The target was a flagellin hook IN motif-containing protein from Campylobacter, possibly a single domain of it.

Target sequence: TRFETGATVTSSGTASMTIKNYNGIEDFKFQDVVISTSVGTGLGALAEEINKYADKTGVRASFNVKSQTIGTLKAGVTAENFAINGVIIGKVEYSQGDQNGSLVAAINSKKDTTGVEASLGDDGRLILTSRDGRGIKVTG

Starting nanobody, numbered sequentially rather than by an antibody scheme: QVQLQESGGGLVQAGGSLRLSCVASGRISSIENAVWFRQAPGKERKFVAAIYGSLILYAESVKGRFTISRDNAKNTVHLQMNSLKPEDTAVYYCHSEDSRYDEDYWGKGTQVTVSS

All structures and outcomes here were computed, so the binding verdicts describe modelled interfaces that no experiment has tested.

The first design combined p.Tyr52Asn and p.Leu57Asp in the nanobody's CDR2. Tyr52 had hydrogen-bonded to and packed against target Thr5, while Leu57 lay on target Phe3 and Val59. The pair was predicted to impair binding severely, and no reliable complex emerged. A carboxylate against those nonpolar side chains was probably costly, though losing the aromatic ring could also have mattered.

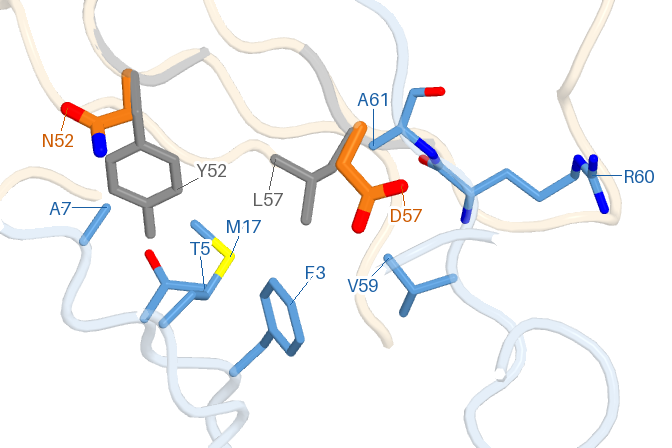
Mutations p.Tyr52Asn and p.Leu57Asp overlaid on the earlier pose near target Phe3, Thr5 and Val59, with old side chains gray, new ones orange and target residues blue. These views use one predicted model apiece and draw its polar contacts as dashes; some don't hold up in repeat predictions, and the text doesn't count them.

Again from the starting nanobody, p.Leu57Trp was paired with p.Tyr58Leu. Beside Leu57's hydrophobic contacts, Tyr58 had made a backbone-to-backbone hydrogen bond with target Arg60. This was a far poorer predicted binder, with no dependable placement. Since leucine can make the same backbone bond, the bulky tryptophan seemed the likelier culprit.

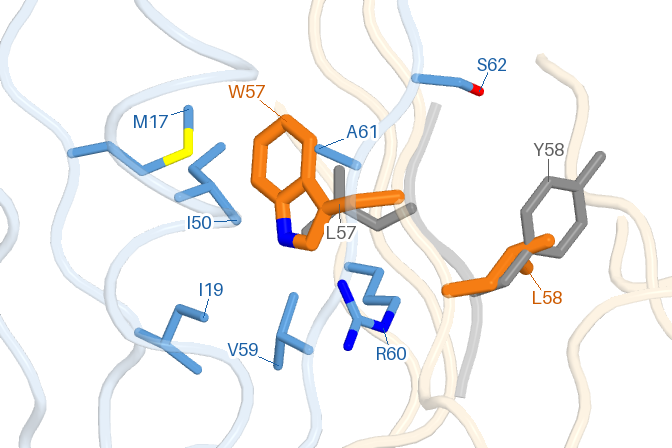
Mutations p.Leu57Trp and p.Tyr58Leu near target Val59, Arg60 and Ala61.

Next, p.Tyr52Ser and p.Leu57Asp replaced the ring on target Thr5 and the leucine on target Phe3 and Val59. The combination was predicted to be very damaging, leaving the docking uncertain. Serine kept a hydroxyl but little reach, and aspartate again brought charge to a greasy surface; either could have been responsible.

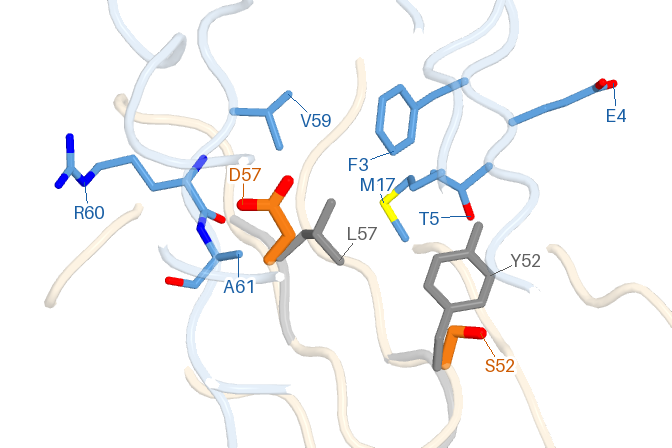
Mutations p.Leu57Asp and p.Tyr52Ser overlaid on the earlier pose near target Phe3, Thr5 and Val59.

Another design carried p.Leu55Trp and p.Leu57Ile. Leu55, also in CDR2, had rested on target Met17, and Leu57 on target Phe3 and Val59. Predicted binding was greatly impaired, and the nanobody found no convincing position. Both replacements were hydrophobic, which suggested that size or shape mattered too.

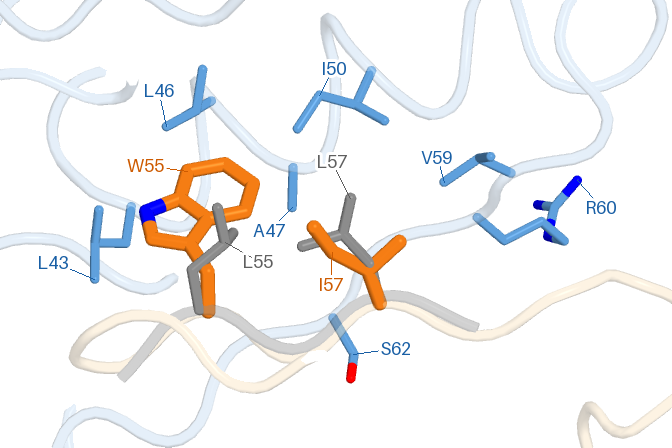
Mutations p.Leu55Trp and p.Leu57Ile overlaid on the earlier pose near target Leu46, Ile50 and Val59.

On its own, p.Leu57Val shortened the side chain touching target Phe3 and Val59. It gave a poorer predicted binder. The nanobody shifted, Val57 met target Met17, Val59 and Ala61 but not Phe3, and binder Leu55 lost its contact with target Met17. Leucine's extra reach probably helped seat the loop.

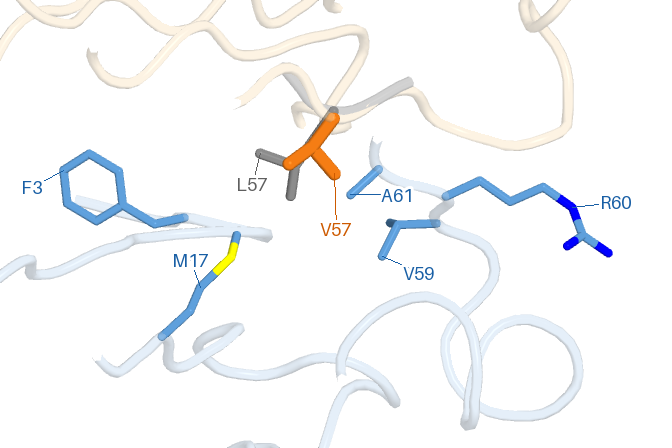
Mutation p.Leu57Val near target Phe3, Met17, Val59 and Ala61.

The pairing of p.Tyr52Ser with p.Asp104Tyr altered the partner of target Thr5 and a CDR3 residue with no steady target contact. It was predicted to be highly damaging, and the complex could not be modelled reliably. Losing the ring at binder position 52 was the more direct explanation, although an indirect effect through CDR3 remained possible.

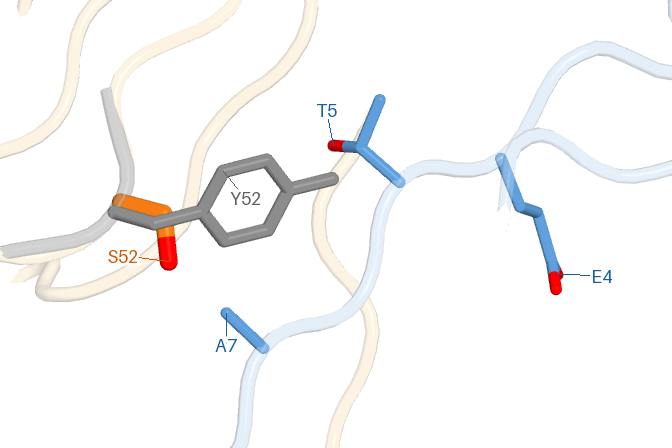
Mutation p.Tyr52Ser near target Glu4, Thr5 and Ala7.

Then came p.Ser54Thr with p.Leu55Ala. In CDR2, Ser54 had hydrogen-bonded to the backbone of target Asn64 through both main chain and side chain and had touched target Val65; Leu55 had contacted target Met17. The result was a much poorer predicted binder without a credible binding mode. Alanine removed hydrophobic surface, and threonine's branch may have crowded the backbone pairing.

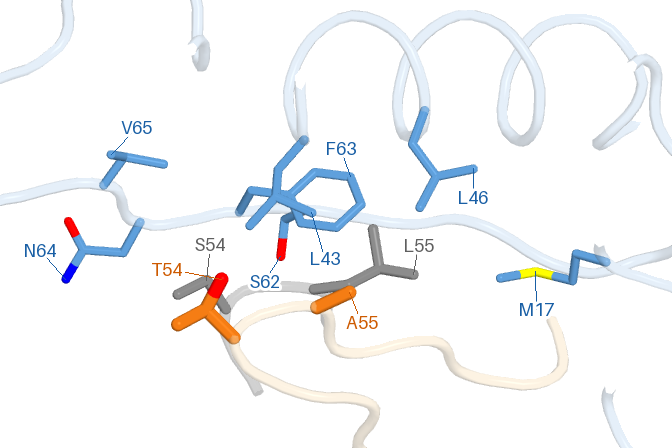
Mutations p.Ser54Thr and p.Leu55Ala near target Met17, Asn64 and Val65.

The single mutation p.Leu55Tyr put an aromatic ring where leucine had met target Met17. It was predicted to impair binding sharply, with no trustworthy arrangement of the two proteins. A rigid ring with a polar tip presumably fitted this spot less well than a compact aliphatic group.

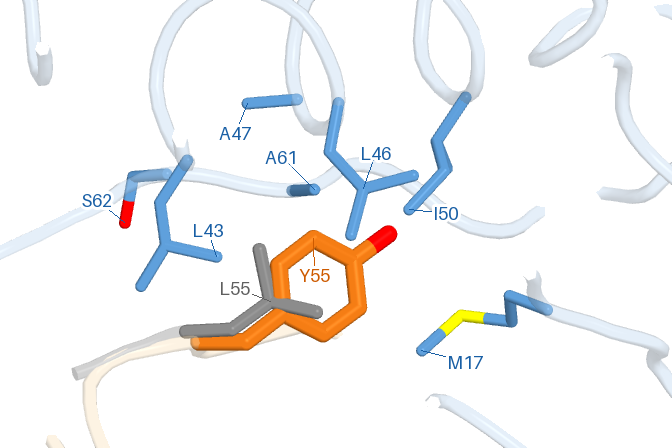
Mutation p.Leu55Tyr overlaid on the earlier pose near target Met17, Leu46 and Ala47.

In the following design, p.Leu57Tyr enlarged the residue on target Phe3 and Val59, while p.Asp104Ala trimmed a CDR3 residue lacking stable target contacts. Together they were predicted to be severely damaging, and the orientation was unresolved. Excess bulk at binder position 57 was plausible, as with tryptophan, but was not tested separately.

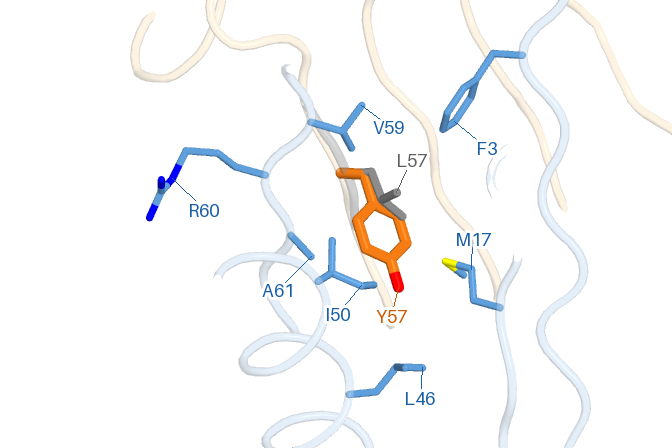
Mutation p.Leu57Tyr overlaid on the earlier pose near target Phe3, Met17 and Val59.

In CDR3, p.Glu97Asn neutralized a carboxylate that had sat close to target Glu4. This was predicted to improve binding. Asn97 made no lasting target contact, while binder Leu55 now packed against Leu46 and Ala47 in a target helix. Relief of like-charge repulsion was the likely benefit. The mutation was carried forward in the best design so far.

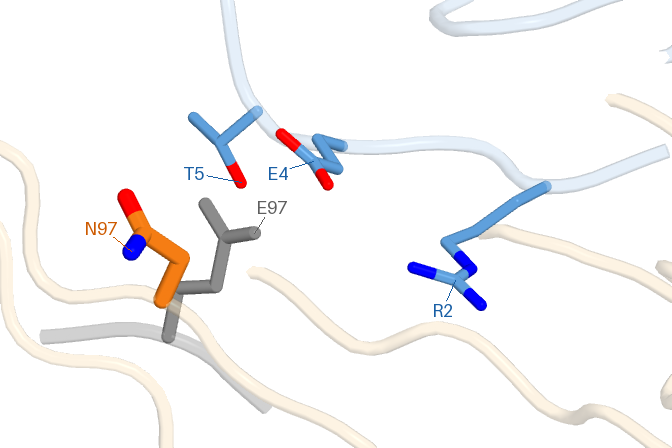
Mutation p.Glu97Asn near target Arg2, Glu4 and Thr5.

On that background, p.Leu55Ser and p.Ile56Ala shrank two CDR2 residues. Leu55 had been against target Leu46 and Ala47, and Ile56 had shared a backbone hydrogen bond with target Ser62. The design was a far poorer predicted binder and could not be placed with confidence. Alanine could still offer the backbone bond, so suspicion fell mainly on the small, polar serine facing a hydrophobic helix surface.

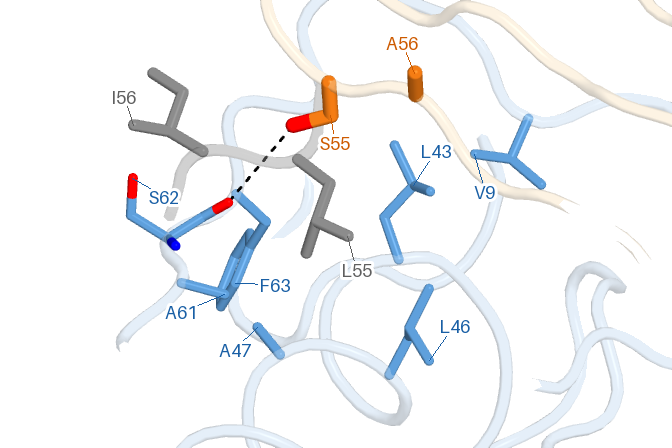
Mutations p.Leu55Ser and p.Ile56Ala near target Leu46, Ala47 and Ser62.

Tested alone, p.Leu55Trp enlarged that same contact with target Leu46 and Ala47. It was predicted to be very damaging, and no well-defined complex resulted. As with tyrosine, the ring was probably too bulky for the space beside the helix.

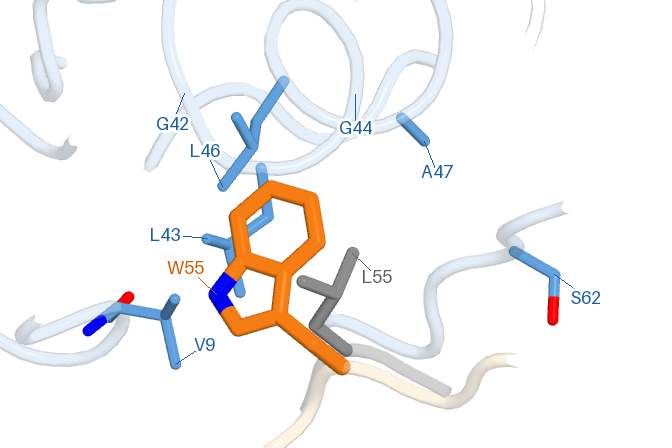
Mutation p.Leu55Trp overlaid on the earlier pose near target Leu43, Leu46 and Ala47.

Next, p.Tyr52Phe accompanied p.Ser54Asp. In the best design so far, Tyr52 had packed on target Thr5 without hydrogen-bonding to it, and Ser54 had engaged target Asn64 and Val65. The pair was predicted to be advantageous. Phe52 touched target Thr5 and Met17, and binder Leu57 picked up a contact with target Phe3. Asp54 lost serine's side-chain hydrogen bond but kept the backbone bond to target Asn64, packing against it and Val65. Better nonpolar packing may have contributed, though neither mutation could be credited alone. Both were retained.

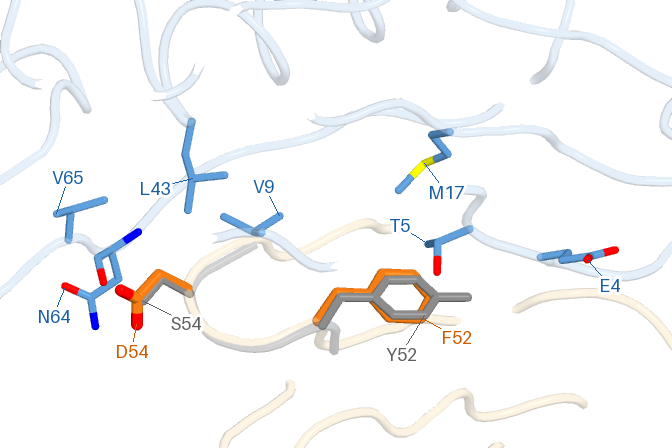
Mutations p.Ser54Asp and p.Tyr52Phe near target Thr5, Met17, Asn64 and Val65.

To these were added p.Tyr58His, at the residue backbone-bonded to target Arg60, and p.Ser99Lys, at a CDR3 residue with no steady target contact. A better predicted binder resulted. His58 kept the bond and also packed against target Arg60, Lys99 only grazed target Thr5, and binder Leu57 gained target Ala61. Snugger packing along the target strand was a possible reason, but the mutations' contributions were not separated. This became the best design so far.

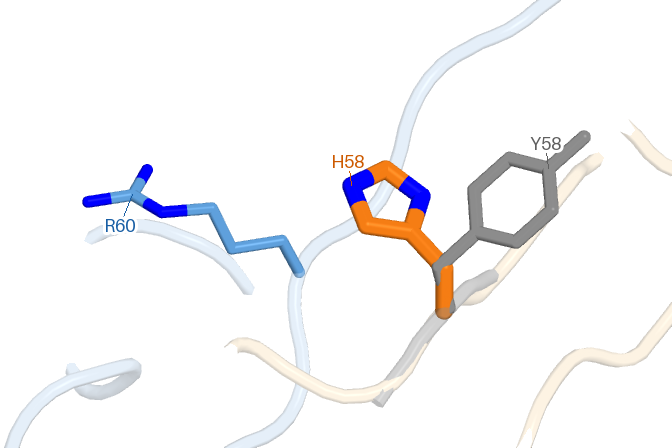
Mutation p.Tyr58His beside target Arg60.

With p.His58Glu, an acid replaced the histidine that had bonded to and leaned on target Arg60. It was predicted to be tolerated, leaving binding about the same. The backbone bond survived, but no salt bridge formed, the packing on target Arg60 disappeared, and binder Phe52 and Leu57 lost contact with target Phe3. The contacts did not explain why those losses cost so little. Histidine was kept.

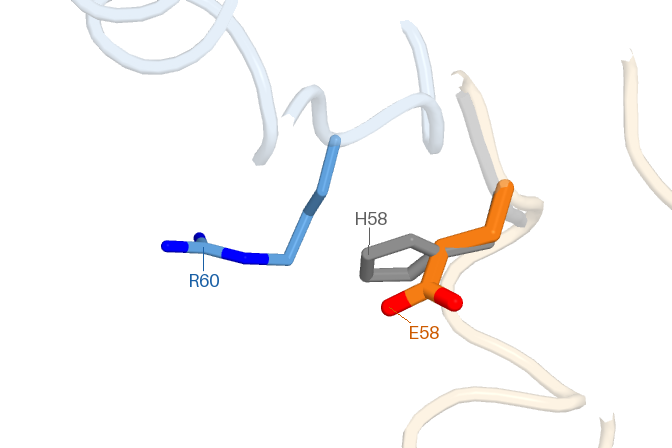
Mutation p.His58Glu beside target Arg60.

The combination of p.Phe52Tyr and p.Leu57Glu restored a hydroxyl to the ring then touching target Phe3 and put a charge in place of the leucine on target Phe3, Val59 and Ala61. It was predicted to impair binding greatly. The nanobody docked differently, with Tyr52 on target Asp32 and Val34, and Glu57 packing on target Val34 and Ser36 and hydrogen-bonding to target Ser36 and Ser38. Because tyrosine had suited the original site before, the glutamate was the likelier cause.

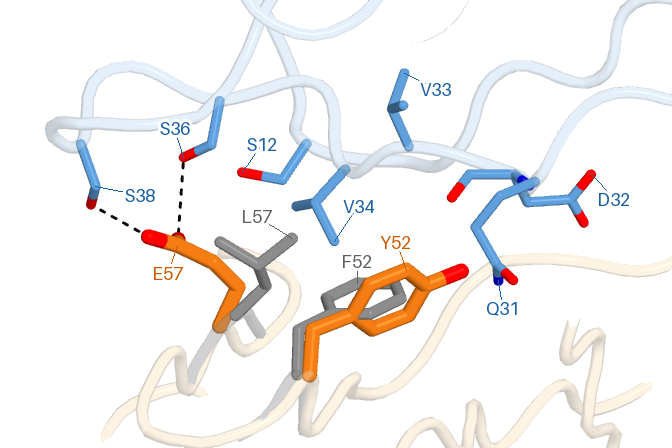
Mutations p.Leu57Glu and p.Phe52Tyr, with the old binder overlaid on the new pose, near target Asp32, Val34, Ser36 and Ser38.

The best design overall carried p.Tyr52Phe, p.Ser54Asp, p.Tyr58His, p.Glu97Asn and p.Ser99Lys. It was a far better predicted binder than the starting nanobody, with a confidently modelled interface.

Final sequence: QVQLQESGGGLVQAGGSLRLSCVASGRISSIENAVWFRQAPGKERKFVAAIFGDLILHAESVKGRFTISRDNAKNTVHLQMNSLKPEDTAVYYCHSNDKRYDEDYWGKGTQVTVSS

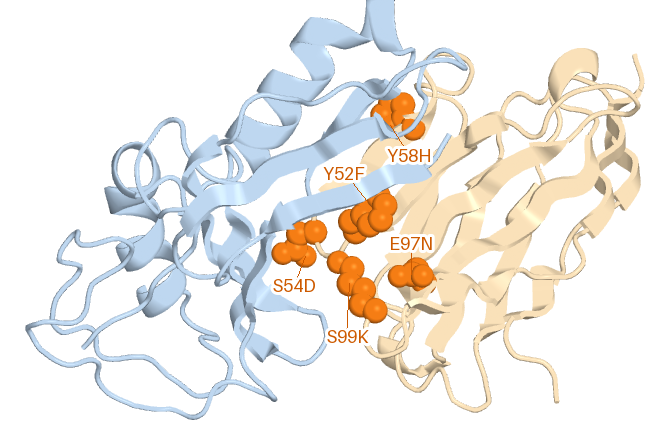
The whole final complex, with the target pale blue, the binder pale orange and side chains that differ from the start as orange spheres.

For this target, the predictions favored a nanobody whose CDR2 ran along a target strand, with backbone hydrogen bonds from binder residues 54, 56, 58 and 60 to target Asn64, Ser62, Arg60 and Gly58, respectively. Side chains had some freedom there: serine or aspartate served at binder position 54, and tyrosine, histidine or glutamate at 58. Framework Glu60 added a salt bridge to target Arg60, and framework Phe47 covered target Phe3 and Val59, though neither was varied.

The hydrophobic positions looked stricter. The predictions favored leucine at binder position 57, against target Phe3, Val59 and Ala61, and an aromatic ring at 52, near target Phe3 and Thr5. They also favored leucine at binder position 55, even though it was not among the final model's contacts. They argued against large rings or very small residues at 55, charge, bulk or shortening at 57, small polar residues at 52, and an acid at 97 facing target Glu4, although several of these were tested only in pairs.